Mutating an antibody Fv against Trypanosoma dynein light chain roadblock

The target is dynein light chain roadblock from Trypanosoma: MTSERVESVLELITYTKGVAGAVVCNRNGEPIRDSFQDLDRNRAVAYSNMAADLARDAALLFSADESLDAVRVRSLNNEIIIKCHEEFLLVVIQELTK

The starting Fv, with VH and VL each numbered sequentially: VH: QVQLQQSAAELARPGASVKMSCKASGYTSTVLVIHWIKQRPGQGLEWIGYIVIQTGEAEYNQKFRDKTTLTADKSSSTAYMQLSSLTSEDSAVYYCARLRFKYRQFEYWGQGTLVTVSA VL: QAVVTQESALTTSPGETVTLTCRSSTGAVTTGHWVNWVQEKPDHLFTGLIGGTSHRVPGVPARFSGSLIGDKAALTITGAQTEDEAIYFCALGYNHRWVFGGGTKLTVL

Predicted complex (target, then binder):
């Protein structure tokens, strides 16, 4: 996935109503790109680490011949969507009241 | 290189509507976010809103919500702004500008469309 | 609604360093505002200079730099040139919404 394609995906997602942020990371939880402010890098790292752990564990719920596609985690005010794509994870943070 | 070409000046009467265009060309990005900005003579800039050409998603400054309608034609990479119920306060130059996602830069600006509202 | 305030006018000389400032009525200016600086030259010629506080638009001369100083954003022109005579606007972004300042007329004598 090229850096320009990752940037375009993040741009479109960021302009979707309700989206508070997005991160692309690898399966080891290392962030590659994010939509956060430069000073908010710690959020990108935290979401990437959590997403990698959740995706690894959630994949164990399915058989070896079925690939995990996504994990959705919902709280009272937010939803976090982890979309699995080859060696990458796309993490989207969505505010449910906005 | 991105270029933004705006439509010609408009002369209109109070109460009428005008629709202006902003055609983007020369870009390599698959996403274009076009912002609209108003400049009255001797005054600063007022942000009107934006549209994402590829999706039609738009957002407005509350001041302009009842005045303006933003639309887009993805196939021609053209954004449109319609001004309704014109008054003398709408006489201004209107700019479109492309906001680059990396660093959120107002990188390229159109040449402006002059709107003159006179009885 | 936030009000963004700039000096109305500044005068400098060729070769001098001049700093323009940008203040928000709602509090300190931060990197979360994605500060932009835009230049207007005669006949309504607008050119983006800086976005994301300090990142020059490609092709903008290195003498233009952006920063945060205290609670304000700043545009510094190091070694001003006669062609830098223009009106300079700052813009502050938040949640995809923008507010422009009133502009600073820079005169280079």
């Amino acid at each position: 996935m090229t850096s320009e394609r990752v940037e375009s995906v993040l741009e479109l997602i960021t302009y979707t109503k309700g989206v508070a942020g997005a991160v692309v990371c690898n399966r080891n939880g290392e962030p590659i790109r994010d939509s956060f402010q430069d000073l908010d890098r710690n959020r990108a790292v935290a979401y990437s680490n959590m997403a990698a752990d959740l995706a690894r564990d959630a994949a164990l719920l399915f058989s070896a011949d079925e690939s995990l596609d996504a994990v959705r985690v919902r709280s009272l005010n937010n939803e976090i969507i982890i979309k699995c794509h080859e060696e990458f994870l796309l993490v989207v943070i969505q505010e449910l009241t906005k | 290189q991105v270029q933004l070409q705006q439509s010609a000046a408009e002369l209109a009467r109070p109460g009428a509507s005008v629709k202006m265009s902003c055609k983007a060309s020369g870009y390599t990005s698959t996403v274009l976010v076009i912002h609209w900005i108003k400049q009255r003579p001797g005054q600063g800039l007022e942000w009107i809103g934006y549209i994402v050409i590829q999706t039609g998603e738009a957002e407005y400054n509350q001041k302009f919500r009842d005045k303006t309608t933003l639309t887009a034609d993805k196939s021609s990479s053209t954004a449109y702004m319609q001004l309704s119920s014109l008054t003398s306060e709408d006489s201004a130059v209107y700019y479109c500008a492309r906001l680059r996602f990396k660093y959120r830069q107002f990188e390229y600006w159109g040449q402006g469309t002059l709107v003159t509202v006179s009885a | 609604q936030a009000v963004v305030t700039q000096e109305s006018a500044l005068t400098t000389s060729p070769g001098e360093t001049v700093t323009l400032t940008c203040r928000s009525s709602t509090g300190a200016v931060t990197t979360g505002h994605w500060v932009n600086w835009v230049q207007e030259k005669p006949d309504h010629l607008f050119t983006g200079l800086i976005g994301g506080t300090s990142h020059r638009v490609p092709g903008v001369p290195a003498r233009f730099s952006g920063s945060l100083i205290g609670d304000k954003a700043a545009l510094t022109i190091t070694g001003a040139q006669t062609e830098d005579e223009a009106i300079y606007f700052c813009a502050l972004g938040y949640n995809h919404r923008w507010v422009f300042g009133g502009g600073t007329k820079l005169t280079v004598l």

Every structure and binding outcome here is a computed prediction, and none has been measured.

1. We begin with L to F at position 99 of VH, in CDR-H3, and predicted affinity falls. Leucine only grazes target E11 and Y15, and phenylalanine does no more. Nearby, VH F101 loses target L10, although VH K102 and VL W34 gain contacts. The ring may disturb its loop without adding useful packing of its own. The starting design remains the current lead.

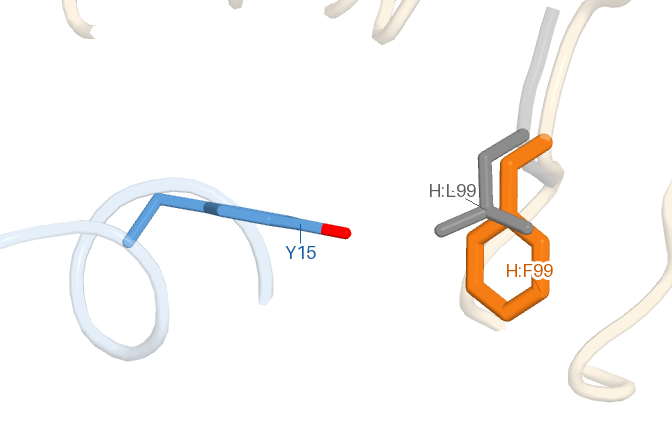
L to F at VH position 99 beside target Y15, with the old side chain gray, the new one orange and the target blue. These views use one predicted model apiece and draw its polar contacts as dashes; the text follows the consensus of the predictions, so the two can differ.

2. Next comes T to I at position 55 of VH, in CDR-H2. Predicted affinity rises. Threonine hardly reaches L12 on the target's helix, whereas isoleucine packs against it. A larger, nonpolar side chain is a natural partner for leucine, which probably explains the gain. This design becomes the current lead.

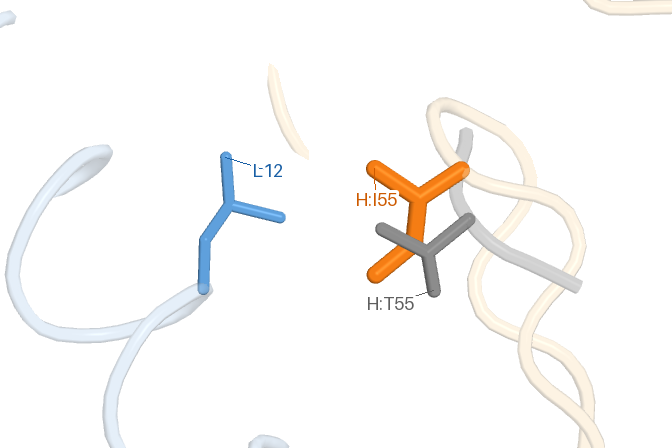
T to I at VH position 55, with target L12.

3. This trial pairs two VH mutations, V to R at position 33 in CDR-H1 and Y to F at position 50 in CDR-H2, and predicted affinity falls sharply. Both original residues rest against target Y15. The mutant cannot be placed reliably, so we have no new contacts to read. A long, charged arginine may fit poorly there, but we cannot separate that from the lost hydroxyl.

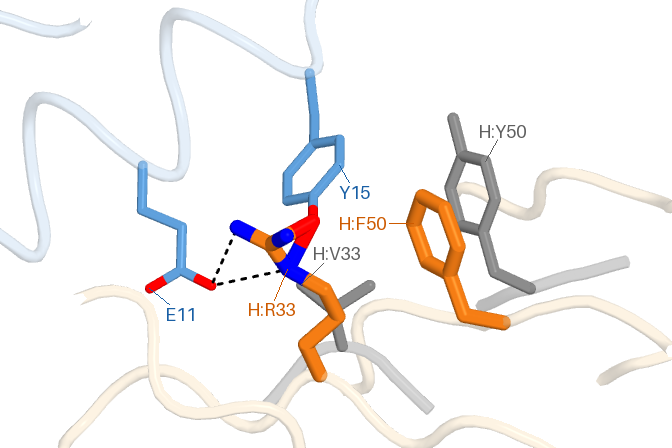
V to R at VH position 33 and Y to F at VH position 50, with target E11 and Y15.

4. Now take S to R at position 29 and V to T at position 31, both in CDR-H1 of VH. Predicted affinity falls. Arginine, like the serine before it, only brushes the target's helix. Threonine keeps valine's packing against target E11 and L12, and hydrogen bonds to target S8 where valine simply packed. The contacts do not explain the loss, though a new hydrogen bond must always repay the cost of shedding water.

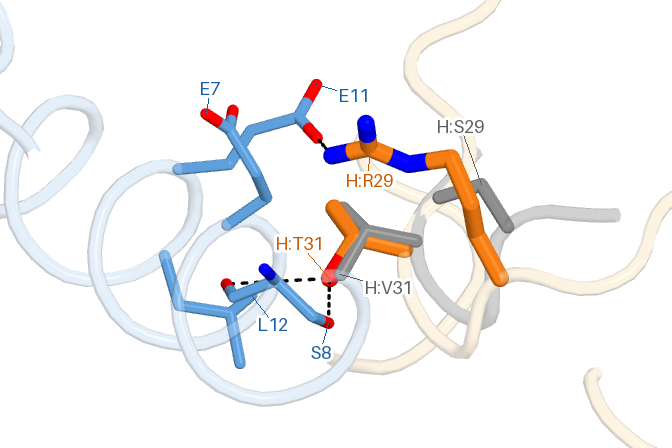
V to T at VH position 31 and S to R at VH position 29, with target E7, S8, E11 and L12.

5. Three VH mutations come together: V to H at position 31, F to Y at position 101 and Y to H at position 103. Predicted affinity falls steeply, and no trustworthy pose emerges. In the current lead, VH V31 lies against target S8, E11 and L12, VH F101 spans target E7, L10, E11, T14 and S35, and VH Y103 makes a backbone hydrogen bond to target Q37. Adding polar groups at two packing positions is a plausible cause.

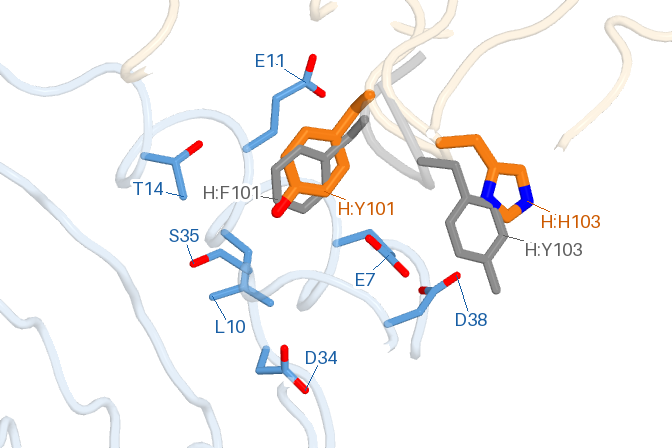
F to Y at VH position 101 and Y to H at VH position 103, with target residues including E7, L10, E11, T14 and S35.

6. With V to F at position 33 of VH alone, predicted affinity falls a long way. Valine packs against target Y15, while the phenylalanine variant has no dependable binding pose. Both side chains are hydrophobic, so size or shape is the likely problem. A tight space would also fit the arginine result in trial 3.

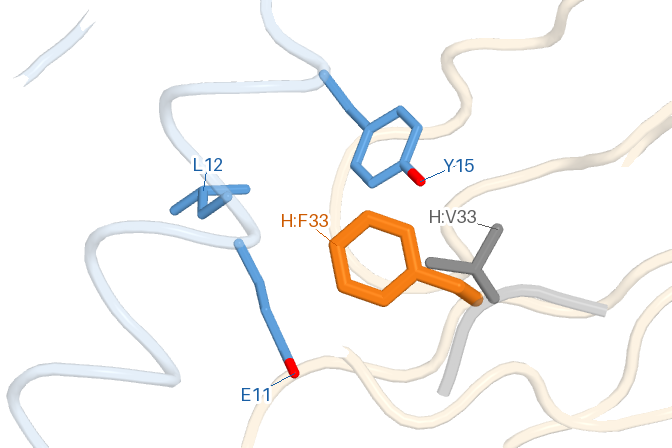
V to F at VH position 33, with target E11, L12 and Y15.

7. We try L to E at position 99 of VH, and predicted affinity falls sharply. Where leucine made only glancing contact, glutamate packs against target Y15 and hydrogen bonds to it. But the pose shifts: despite new contacts elsewhere, VH V31 loses target S8 and VH F101 loses target L10. Placing a negative charge near target E11 may cost more than the new bond returns.

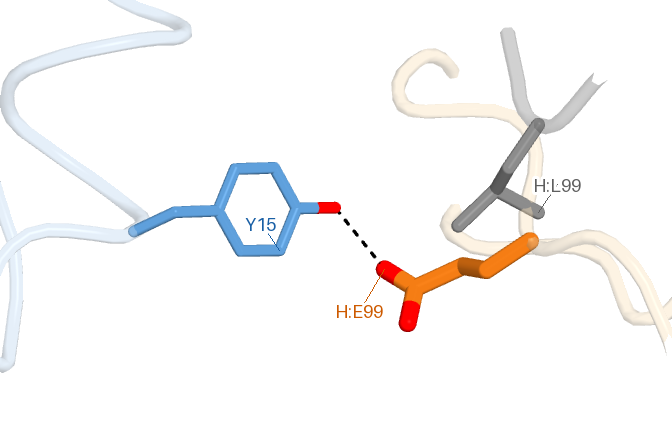
L to E at VH position 99, with target Y15.

8. Here VH takes Y to W at position 50 and Y to F at position 103. The result is a large fall in predicted affinity. Tryptophan still packs against target Y15, but phenylalanine loses the backbone hydrogen bond to target Q37, and VH F101 lets go of target T14. A backbone bond does not use tyrosine's hydroxyl, so its loss suggests that CDR-H3 sits differently. Either mutation could be responsible.

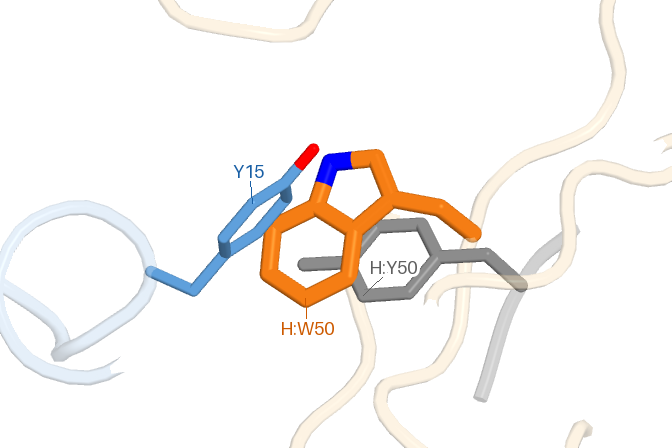
Y to W at VH position 50, with target Y15.

9. When VH receives T to V at position 30 and F to R at position 101, predicted affinity falls steeply. The modelled complex is too uncertain to interpret, so we reason from what is removed. Threonine hydrogen bonds to target S8, and valine has no hydroxyl. Arginine might seem suited to the target's acidic E7 and E11, but it is probably a poor substitute for a ring that also packs against target L10.

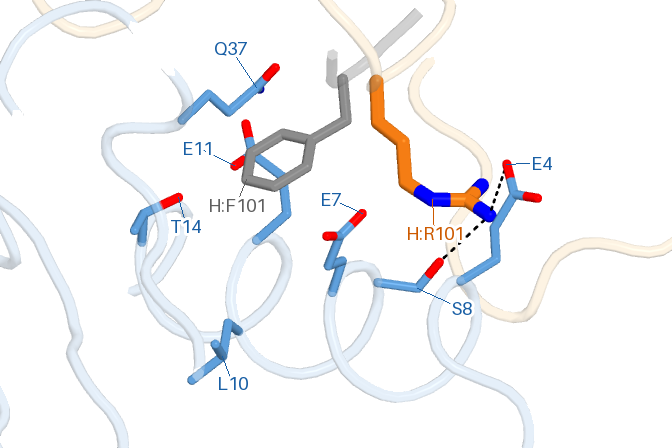
F to R at VH position 101, with target residues including E7, L10, E11 and T14.

10. This trial combines Y to Q at position 50, V to Y at position 52 and F to L at position 101, all in VH. Predicted affinity falls far below that of the current lead, with no reliable pose. VH Y50 and V52 both pack against target Y15, and VH F101 covers the neighbouring stretch of helix. Reshaping both patches at once may spoil the fit, but we cannot judge leucine by itself.

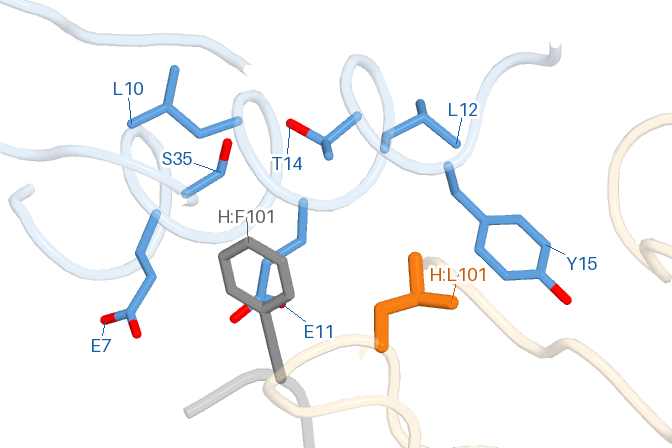
F to L at VH position 101, with target residues including E7, L10, E11, T14 and S35.

11. Staying in VH, we have V to W at position 31, L to K at position 99 and F to T at position 101. Predicted affinity falls heavily, and the binder's placement is again unresolved. Tryptophan may crowd the helix where valine meets target S8, E11 and L12. Lysine adds a charge near target Y15, and threonine offers much less surface than phenylalanine. Any of these could contribute.

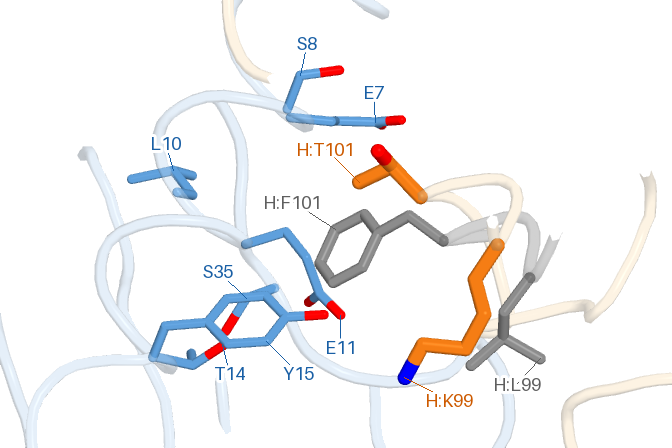
F to T at VH position 101 and L to K at VH position 99, with target residues including L10, E11, T14 and Y15.

12. Now consider K to P at position 102 and Q to S at position 105, both in CDR-H3 of VH. Predicted affinity rises. Lysine only skims target E7 and Q37, whereas proline packs against target S35. Neither residue at VH position 105 holds a contact. Elsewhere, VH S29 and T30 gain hydrogen bonds to target S8, and VH H35 gains one to target Y15, while VH V31, V52 and I55 lose packing against target E11, Y15 and L12, respectively. Proline may stiffen the loop in a useful shape, though serine could matter indirectly. Both mutations join the current lead.

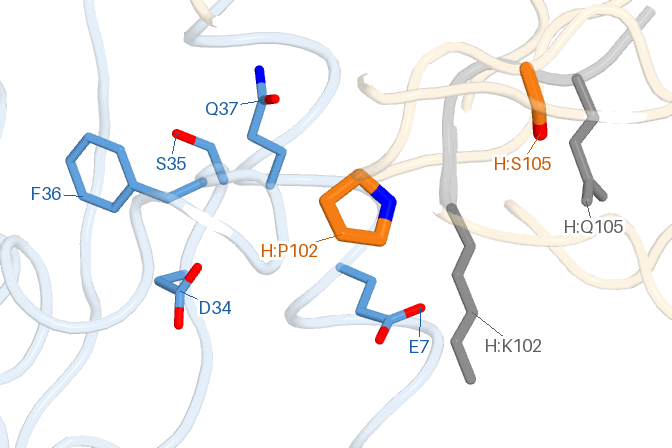
K to P at VH position 102 and Q to S at VH position 105, with target E7, D34, S35, F36 and Q37.

13. We turn to VL, with G to S at position 32, S to I at position 54 and Y to I at position 94, one in each CDR. Predicted affinity rises. At position 54, a faint touch on target L39 becomes packing against target D38 and L39. Position 32 still has no stable contact, position 94 gives up a marginal one with target E95, and VL H96 gains a hydrogen bond to target T14. The added nonpolar packing is a plausible reason, but it is not tested alone. All three mutations carry forward.

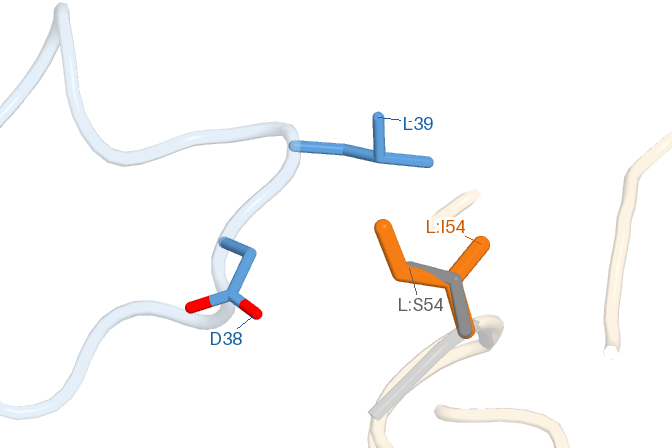
S to I at VL position 54, with target D38 and L39.

14. With T to M at position 53 of VL, in CDR-L2, predicted affinity falls sharply. Threonine hydrogen bonds to target Q37 and packs against target L39. Methionine keeps the packing but trades that bond for a backbone bond to target D38. VL T31 also loses target Q37, and VH P102 loses target S35. Although VL H33 and G52 gain backbone bonds to target Q37, this loop of the target seems to prefer the short, polar side chain.

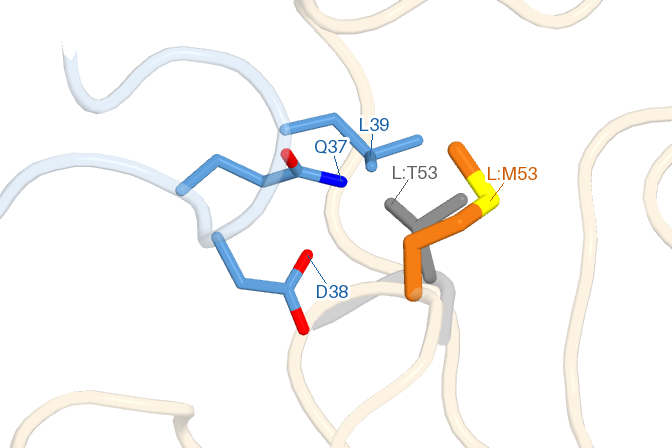
T to M at VL position 53, with target Q37, D38 and L39.

15. This trial spans both chains: P to S at position 102 and Y to L at position 103 of VH, with G to A at position 52 of VL. Predicted affinity falls by a wide margin. Serine gives up proline's packing against target S35, leucine loses tyrosine's hydrogen bond and packing with target D38, and alanine lacks even glycine's light touch on target Q37. The CDR-H1 bonds to target S8 gained in trial 12 disappear as the older packing returns, which supports a shaping role for proline without proving it.

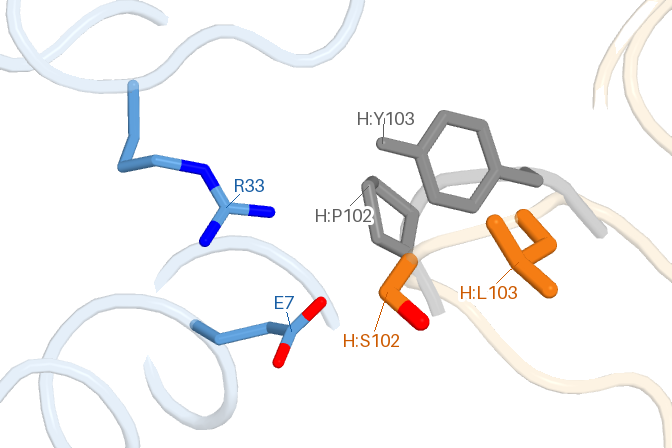
P to S at VH position 102 and Y to L at VH position 103, with target E7 and R33 and the old binder laid onto the new pose.

16. Here we combine S to A at position 29 of VH with T to A at position 31 and G to L at position 52 of VL. Predicted affinity falls steeply. VH A29 loses serine's hydrogen bond to target S8. VL A31 keeps target L39 but loses threonine's bonds and packing with target Q37 and D40. Leucine does pack against target Q37, yet the pose moves and VH H35 loses its bond to target Y15. The missing hydroxyls and the added bulk may both matter.

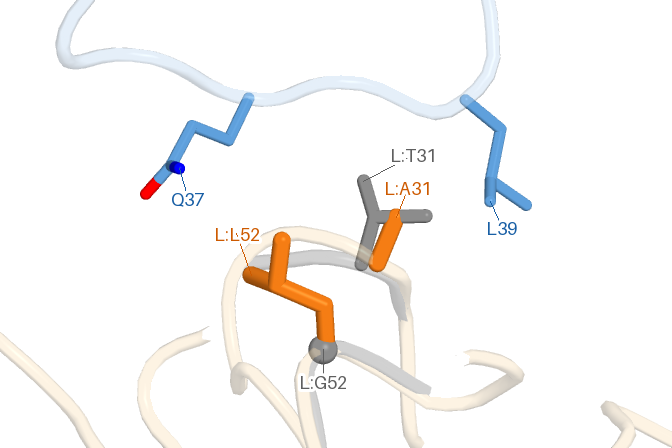
T to A at VL position 31 and G to L at VL position 52, with target Q37 and L39 and the old binder laid onto the new pose.

The best design overall comes from trial 13. It carries I55, P102 and S105 in VH, and S32, I54 and I94 in VL. Its predicted affinity is far above that of the start, and its interface is modelled with confidence.

Its sequence is: VH: QVQLQQSAAELARPGASVKMSCKASGYTSTVLVIHWIKQRPGQGLEWIGYIVIQIGEAEYNQKFRDKTTLTADKSSSTAYMQLSSLTSEDSAVYYCARLRFPYRSFEYWGQGTLVTVSA VL: QAVVTQESALTTSPGETVTLTCRSSTGAVTTSHWVNWVQEKPDHLFTGLIGGTIHRVPGVPARFSGSLIGDKAALTITGAQTEDEAIYFCALGINHRWVFGGGTKLTVL

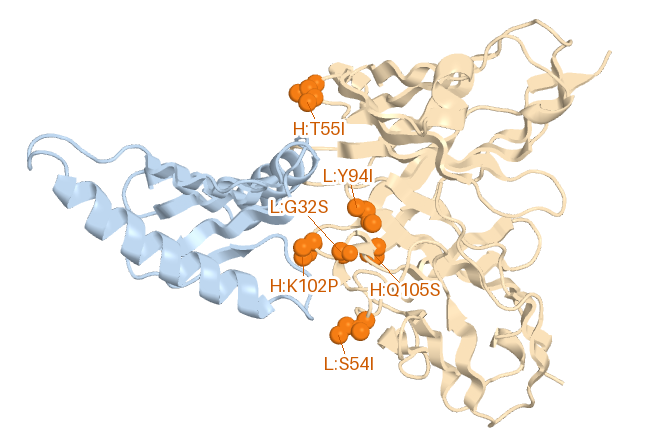
The whole final complex, with the target pale blue, the binder pale orange and the side chains that differ from the start as orange spheres.

So what does this target want from a binder? Along its helix, the predictions favor compact nonpolar packing edged with hydrogen bonds. VH V31 meets target S8 and L12, while the small, polar VH S29 and T30 bond to target S8. The ring of VH F101 covers target E7, L10, E11 and S35. Every design replacing it fares far worse, though each carries other mutations too. Target Y15 is surrounded by a small VH V33, an aromatic VH Y50 and two hydrogen-bonding histidines, VH H35 and VL H96. Isoleucine is favored over threonine at VH position 55, although its packing against target L12 does not persist in the final model.

Along the target's loop from S35 to D40, the predictions favor a mixed surface. VH P102, VL W34 and VL I54 supply packing, while VH Y103, VL T31 and VL T53 supply hydrogen bonds to target Q37, D38 and D40.

The clearest things to avoid, from single mutations, are a bulky ring at VH position 33, a ring or an acid in place of VH L99, and methionine in place of VL T53. Combined mutations also suggest keeping VL G52 small. Throughout, the predictions favor judging a new contact by what the rest of the interface gives up to make it.